Tuning a nanobody against PqqA binding protein

An asparagine in a loop of PqqA binding protein, a target from Gammaproteobacteria, marks this site: the CDR3 loop of the starting nanobody runs alongside it and hydrogen bonds to it through the backbone. Every structure and every verdict on binding here comes from computation, and none is measured.

Target sequence: MINQSVPPSLNAMFRLQWEQAQDCYVLLFPEGMVKLNGSAGEIMQLVDGINKVSDIINMLNKKFPDAGDLTDDVHEFLIAAYDKKWLYYE

Starting nanobody: QWQLVESGGGLVQAGGSLRLSCTASGFVKRIAEMGWYRQTAGNEREWVAFISYTGISNYADSVKGRFTISRDNAKNTVYLQMNSLKPEDTAVYYCAASLSVVNADYHWGQGTPVTVSS

Structure prediction before any mutation:
Amino acid sequence: MINQSVPPSLNAMFRLQWEQAQDCYVLLFPEGMVKLNGSAGEIMQLVDGINKVSDIINMLNKKFPDAGDLTDDVHEFLIAAYDKKWLYYE
Amino acid sequence: QWQLVESGGGLVQAGGSLRLSCTASGFVKRIAEMGWYRQTAGNEREWVAFISYTGISNYADSVKGRFTISRDNAKNTVYLQMNSLKPEDTAVYYCAASLSVVNADYHWGQGTPVTVSS
Repeated sequence: MINQSVPPSLNAMFRLQWEQAQDCYVLLFPEGMVKLNGSAGEIMQLVDGINKVSDIINMLNKKFPDAGDLTDDVHEFLIAAYDKKWLYYE
Repeated sequence: QWQLVESGGGLVQAGGSLRLSCTASGFVKRIAEMGWYRQTAGNEREWVAFISYTGISNYADSVKGRFTISRDNAKNTVYLQMNSLKPEDTAVYYCAASLSVVNADYHWGQGTPVTVSS
């Protein structure tokens, strides 16, 4: 699910961390870790309980001005991450 | 089953340019992320760049400003434009692709060798 009005937050059981040996971001949790795609890492870095979904899209549009419409990529990621319980809307 | 097919590698003098291509043969509606890794003998495979379907991208520090990644979604093809090549860029370059929008679960190409002579 996605909520355009409430900023998404990383679930407290996870910690987002750059793994130098893996050259990627990972989500750490008590039982292990998950390796993120490069683009998934770019989006997840902006999930802080403060940025709304529209703020995240706008920040990425500024960072990648030659990219196409980033809305679909961001929405697909956030829906998938919500379904995996990586993030929530308060 | 689908495969990634690389081309464009070869021998080039330092300071020169090459353009690598990688096409997903026999695929598939949408590839969420494509990218490039490289490997030298005796070392682990090193990330070079990635690009998402719509253009979220990034580069390893060692190639920023010299390499440009792009993709043609109609052809399921990713490109790596390599400029100002250095002998240190000599490696086998591997194409990588993921159908997942979240997980680093890559399909790999066979690799295309690049040699940069001094």

Residues are numbered sequentially along each chain, with no antibody numbering scheme. The asparagine is target N37. Beside it, binder E33 hydrogen bonds to target G38 and S39, while CDR2 lies across the helices bearing target E42 and D73. Each trial edits the parent sequence, meaning the best binder design so far.

Problem: V102→L lengthens a CDR3 valine that rests against target F77, K84 and W86 and shares a backbone hydrogen bond with N37. True or false: this variant would outperform the parent sequence.

Solution: True, it is predicted to outperform it. Leucine keeps those contacts and also reaches target A80 and A81, probably filling this largely nonpolar pocket more completely. The edit carries forward.

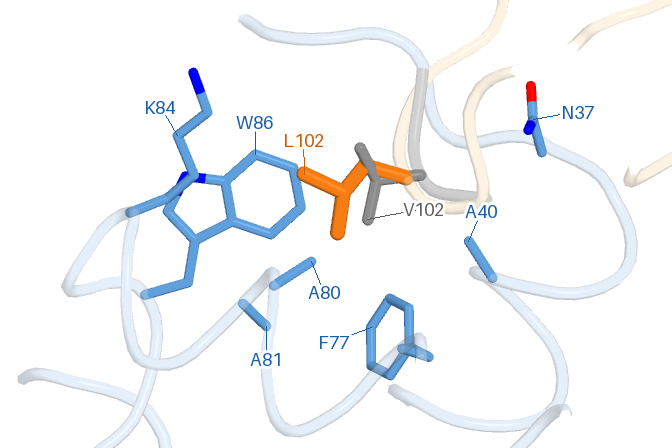
V102→L, with the old side chain in gray, the new one in orange, and target residues including F77, A80, A81 and W86 in blue. The close-ups each come from a single predicted structure, whose polar contacts are dashed; a bond that most other predictions lack is treated as absent in the text.

Problem: L102→V shortens that pocket residue, and A104→P replaces a CDR3 alanine that touches target K35 and pairs with its backbone. If these were the only differences, would binding remain the same?

Solution: No, predicted binding decreases sharply, and the variant has no reliable placement on the target. Proline lacks an amide hydrogen and could disrupt the backbone pairing, but this trial cannot divide the blame between the edits.

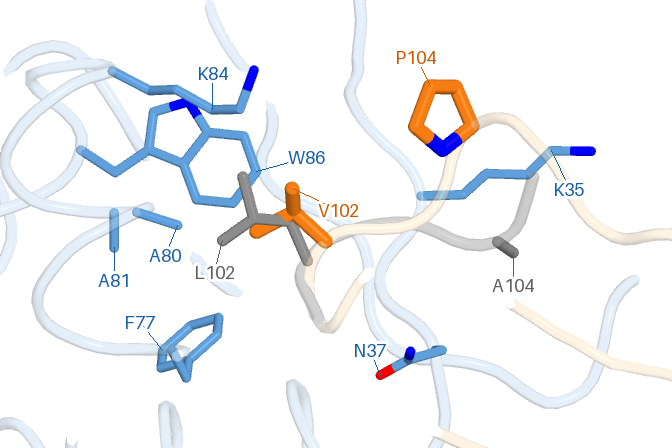
L102→V and A104→P near target K35, N37, F77 and W86.

Problem: In CDR2, F50→A removes a ring lying on target G38 and S39, while Y53→W enlarges one that only grazes target D73. What is their effect on binding?

Solution: Negative, and strongly so in the prediction. No trustworthy complex emerges. Uncovering the target's G38 and S39 is a plausible cost, though either edit could be responsible.

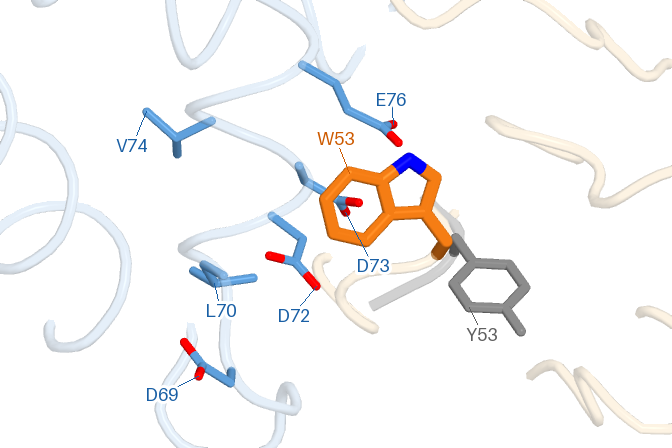
Y53→W, overlaid on the parent's pose, near target D72, D73 and E76.

Problem: Y53→F removes just the hydroxyl from the tyrosine grazing target D73. True or false: relative to the parent sequence, this would favor binding.

Solution: False; it is predicted to disfavor binding heavily, and the binder's position becomes uncertain. The hydroxyl may matter, but so faint a contact does not explain so large a loss.

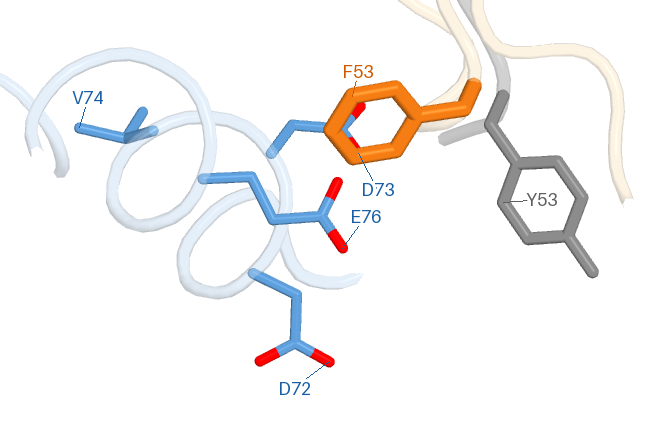
Y53→F, overlaid on the parent's pose, beside target D72, D73, V74 and E76.

Problem: S57→A trims a CDR2 serine that brushes target F64. True or false: the variant would outperform the parent sequence.

Solution: False, it is expected to underperform by a wide margin, with no dependable binding arrangement. Serine might support the shape of CDR2, although its target contacts offer no explanation.

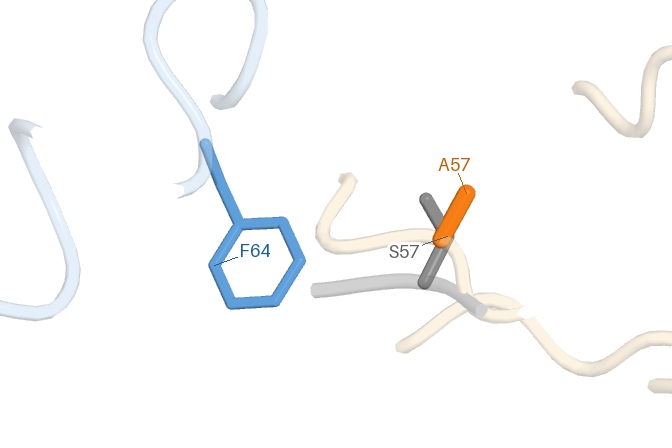
S57→A, overlaid on the parent's pose, with target F64.

Problem: R30→Y replaces a CDR1 arginine that forms salt bridges with target D73 and E76. If this were the only difference, would binding remain the same?

Solution: No, computed binding falls steeply. Tyrosine only skims those acidic residues. A neutral ring cannot pair with carboxylates as a positively charged arginine does, which likely accounts for the drop.

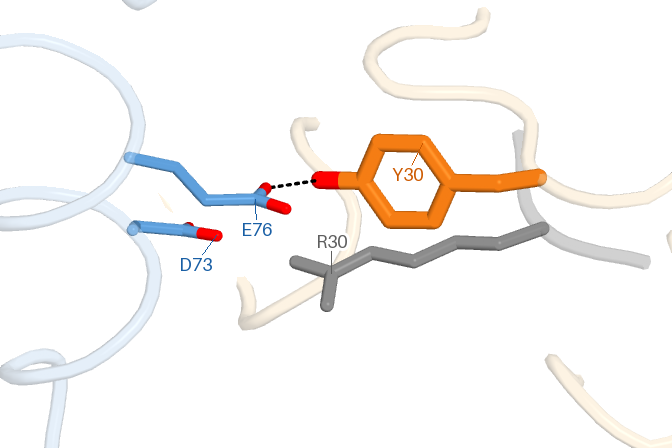
R30→Y beside target D73 and E76.

Problem: F50→E puts a glutamate in place of the ring covering target G38 and S39. What is the effect on binding?

Solution: Negative, with a large predicted loss and no credible docking. Glycine has no side chain, so it leaves backbone exposed for a flat ring to lie on. Glutamate probably covers that surface poorly and may also be repelled by nearby target E42.

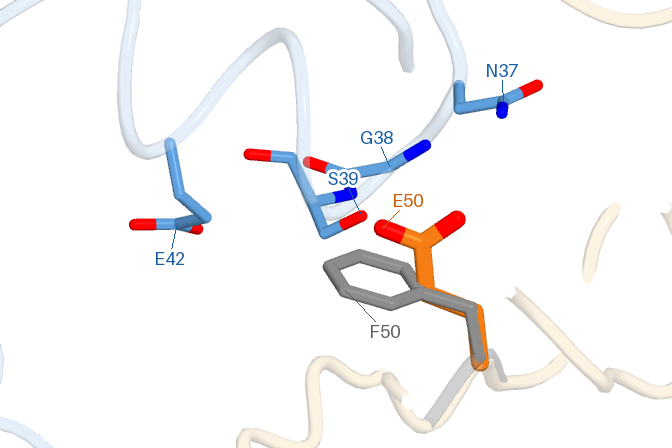
F50→E, overlaid on the parent's pose, near target N37, G38, S39 and E42.

Problem: I56→M changes a CDR2 isoleucine nestled among target S39, E42, I43, F64 and L70. True or false: this would favor binding.

Solution: True, according to the prediction. Methionine gives up target I43 in this model but reaches L60 and keeps the rest. Its longer, flexible chain may suit the depth of this pocket, at least in this parent sequence. The edit is kept.

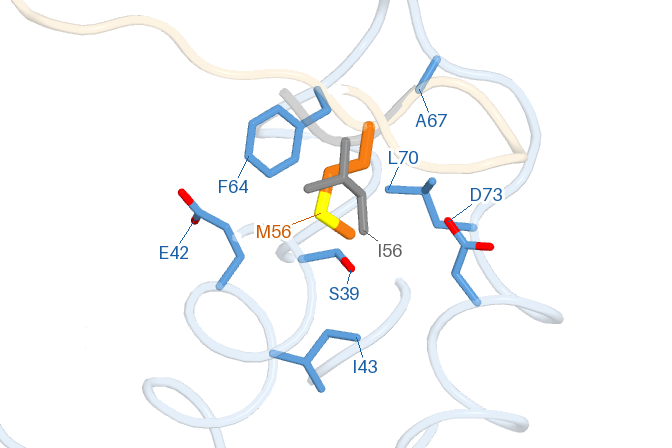
I56→M among target S39, E42, I43, F64 and L70.

Problem: S57→T adds a methyl group to the serine at the edge of target F64. True or false: this variant would outperform the parent sequence.

Solution: False, it is predicted to underperform. Threonine makes the same glancing contact, so the interface gives no clear reason. Since alanine also loses, the loop may prefer a residue that is both unbranched and polar.

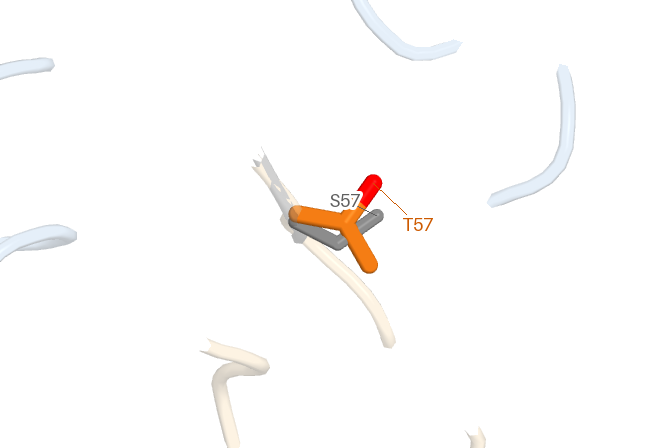
S57→T, with no target residue close enough to be drawn.

Problem: L102→V, this time alone, shortens the leucine touching target F77, A80, A81, K84 and W86. Would binding remain the same?

Solution: No, modelled binding decreases. Valine retains the backbone bond to target N37 and still meets F77 and W86, but loses A80, A81 and K84. This supports the idea that the pocket rewards leucine's reach. The milder loss also suggests that proline contributes to the earlier steep drop, although the parent sequences differ.

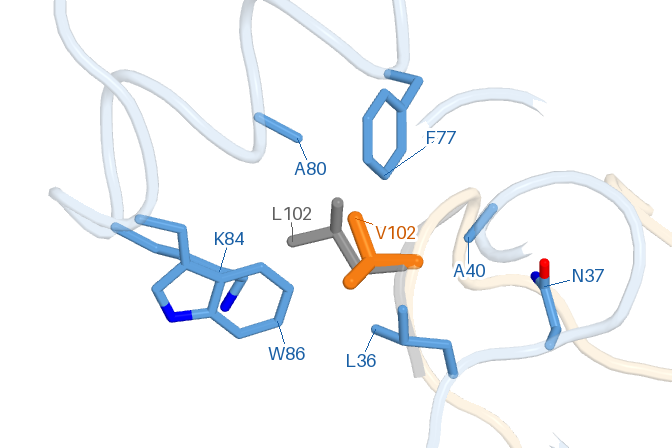
L102→V near target N37, F77, A80, K84 and W86.

Problem: M56→H replaces the methionine lying against target S39, E42, L60, F64 and L70. What is the effect on binding?

Solution: Negative. The predicted loss is large, and the complex cannot be modelled with confidence. Histidine's rigid, polar ring is probably a poor match for an oily pocket that accepts isoleucine and methionine.

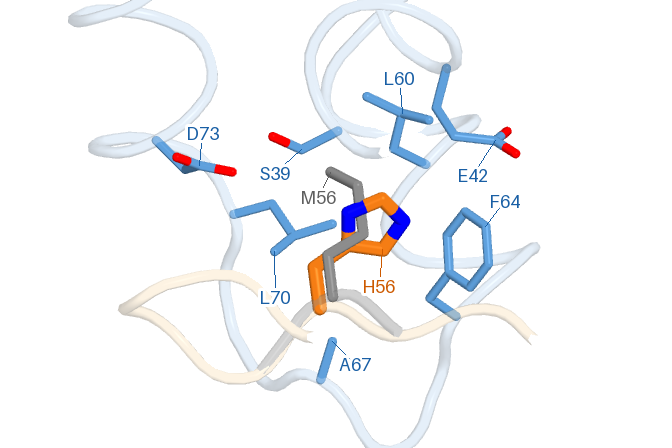
M56→H with target S39, E42, L60, F64 and L70.

Problem: R30→L removes the arginine now paired with target E76, and S52→R places one in CDR2, where serine hydrogen bonds to target D73. True or false: together they would favor binding.

Solution: False; they strongly disfavor predicted binding. Binder R52 touches target S39 and forms salt bridges with D73 and E76, while binder L30 makes no lasting contact. Binder N58 and A104 gain packing against target F64 and N37 respectively, but binder T54 loses its backbone bond to target G68. The bulky arginine may displace CDR2, though neither edit is tested alone. New salt bridges do not guarantee a better interface.

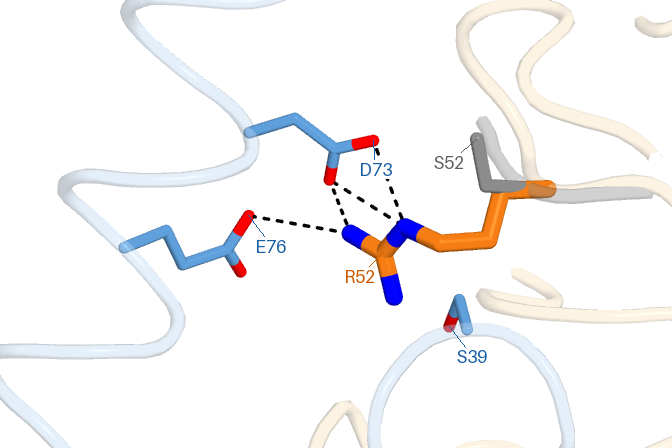
S52→R near target S39, D73 and E76.

Problem: N103→T alters a CDR3 asparagine that sits loosely beside target V34, K35, L36, N37 and W86. True or false: the variant would outperform the parent sequence.

Solution: True, it is computed to bind better. Threonine settles against target V34, a strand residue. Its methyl group suits a valine neighbor, and its preference for extended backbone may steady this stretch of CDR3. The edit joins the parent sequence.

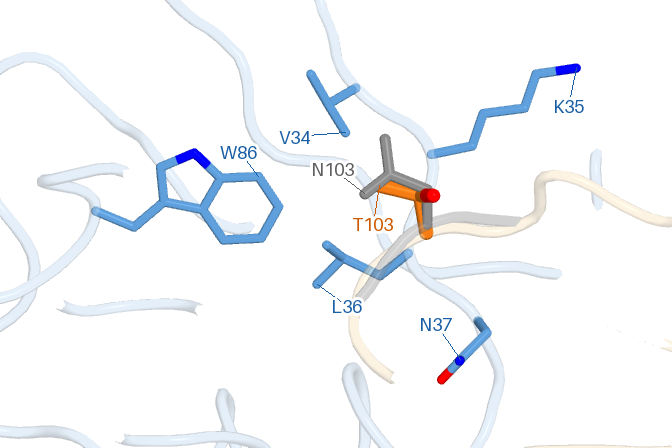
N103→T alongside target V34, K35, L36, N37 and W86.

Problem: F50→M exchanges the ring over target G38 and S39 for a flexible nonpolar chain. If nothing else differed, would binding remain the same?

Solution: No, it is expected to decrease greatly. Methionine still contacts both residues, but binder E33 loses a hydrogen bond to target S39. The ring may therefore help hold a neighboring polar contact in place as well as cover the surface.

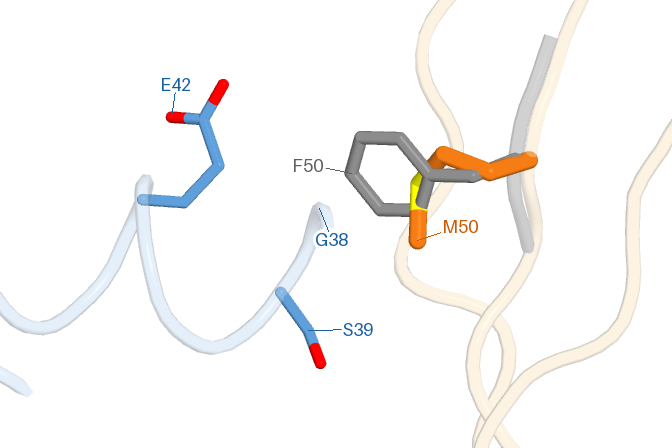
F50→M beside target G38, S39 and E42.

Problem: F50→I tries a branched nonpolar side chain in place of the same ring on target G38 and S39. What is the effect?

Solution: Negative, by a large predicted margin. Isoleucine hardly reaches target G38, binder E33 again loses its bond to target S39, and binder M56 loses touch with target L60. Taken together, the substitutions here suggest that phenylalanine's broad, flat shape matters beyond its hydrophobicity.

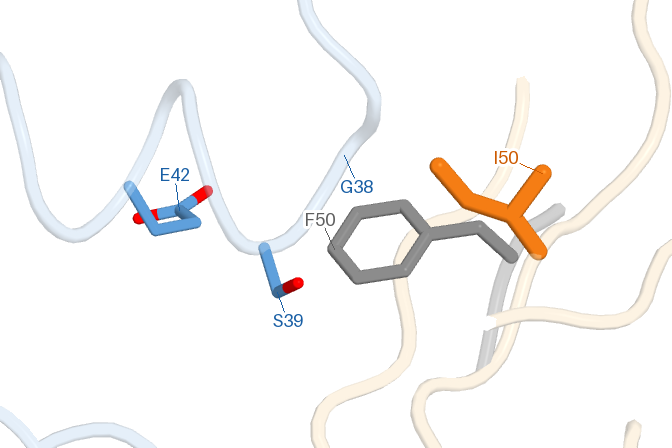
F50→I beside target G38, S39 and E42.

Problem: T54→G strips the side chain from a CDR2 threonine that touches and hydrogen bonds to target D73, and whose backbone pairs with target G68. S98→T changes a CDR3 serine with no consistent target contact. True or false: the pair would favor binding.

Solution: True, predicted binding improves. Binder G54 keeps the bond to target G68 and engages D73 through its backbone. Binder T98 lightly brushes target N37, and binder E33 gains packing against target G38. Glycine may let the turn fit more comfortably, or threonine may brace CDR3, so neither can take sole credit. Both carry forward.

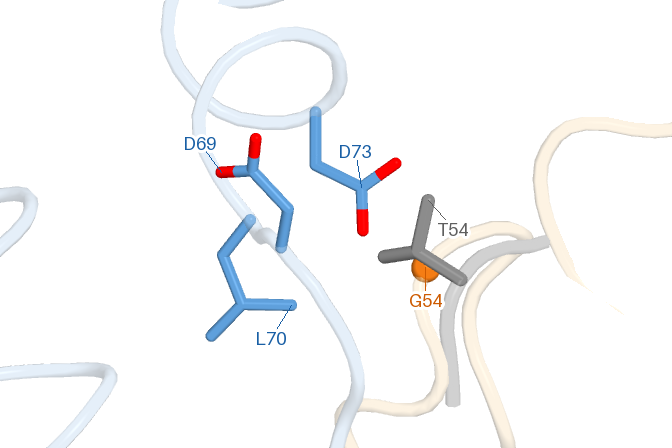
T54→G near target D69, L70 and D73.

Problem: M56→I restores isoleucine where methionine now contacts target S39, E42, I43, L60, F64 and L70. True or false: this variant would outperform the parent sequence.

Solution: False, the two are predicted to roughly tie. Isoleucine loses only target L60. Methionine's earlier advantage may depend on the surrounding sequence, and reaching that deep does not appear essential. The parent sequence keeps M56.

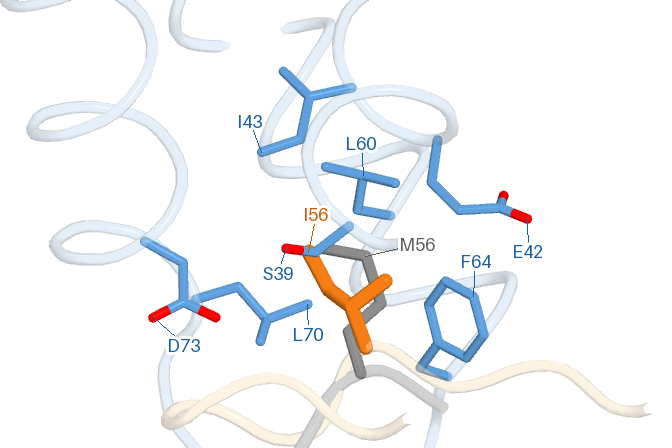
M56→I among target S39, E42, I43, L60, F64 and L70.

Problem: N58→L replaces a CDR2 asparagine that hydrogen bonds to target E42. If this were the only difference, would binding remain the same?

Solution: Yes, predicted binding stays about the same. Leucine gives up the hydrogen bond and leans on target F64, perhaps an even exchange of polar for nonpolar contact. The binder retains N58.

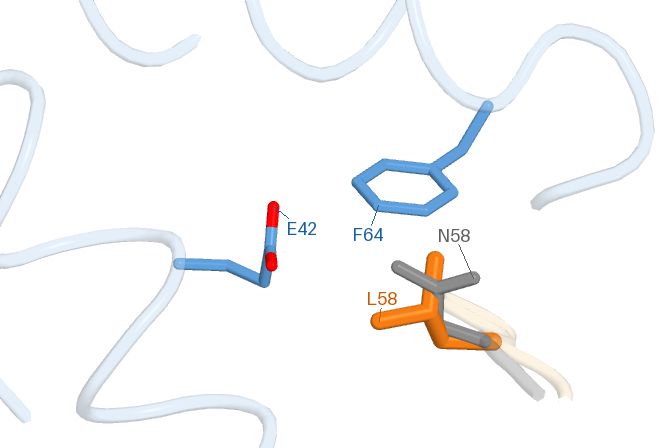
N58→L near target E42 and F64.

Problem: Y53→T swaps the tyrosine skimming target D73 for a small residue that also carries a hydroxyl. What is the effect on binding?

Solution: Neutral, in the prediction, so binder Y53 stays. Threonine's contact with target D73 is just as faint, and the ring seems dispensable. A preference for a hydroxyl would fit both this tie and the loss with phenylalanine, but the parent sequences differ and the contacts do not confirm it.

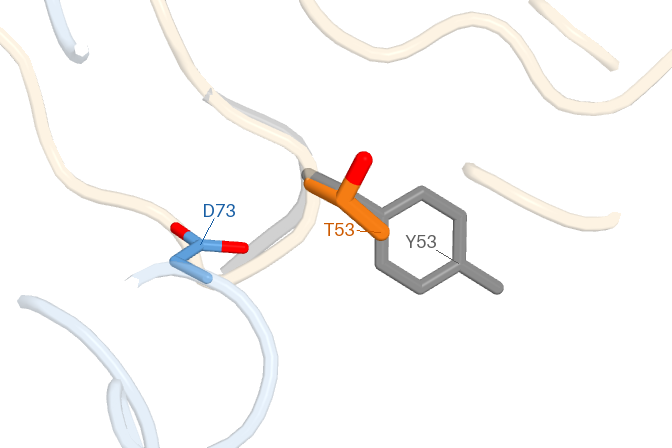
Y53→T beside target D73.

The best design overall carries T54→G, I56→M, S98→T, V102→L and N103→T. It is predicted to bind far better than the start, and its interface is modelled with confidence.

Final nanobody: QWQLVESGGGLVQAGGSLRLSCTASGFVKRIAEMGWYRQTAGNEREWVAFISYGGMSNYADSVKGRFTISRDNAKNTVYLQMNSLKPEDTAVYYCAATLSVLTADYHWGQGTPVTVSS

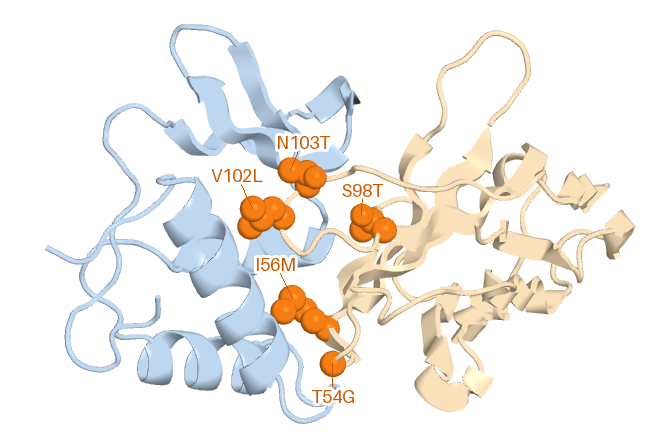
The whole final complex, with the target in pale blue, the binder in pale orange, and side chains that differ from the start as orange spheres.

Against this target, the predictions favor nonpolar side chains in two pockets. Binder position 102 prefers leucine to valine among target F77, A80, A81 and W86, and binder position 56 takes methionine or isoleucine against target I43, F64 and L70. They also favor phenylalanine at binder position 50 over target G38 and S39, arginine at 30 facing target E76, and threonine at 103 against target V34. Binder G54 and T98 are supported only as a pair.

Around these anchors, the favored design keeps the CDR3 backbone bonded to target K35 and N37, binder E33 to target G38 and S39, and binder S52 and G54 to target D73. Binder position 58 tolerates leucine and 53 tolerates threonine. The predictions argue against replacing binder F50 or R30, placing histidine at 56 or phenylalanine at 53, and probably introducing proline at 104. They also favor leaving binder S57 alone, however little of the target it touches.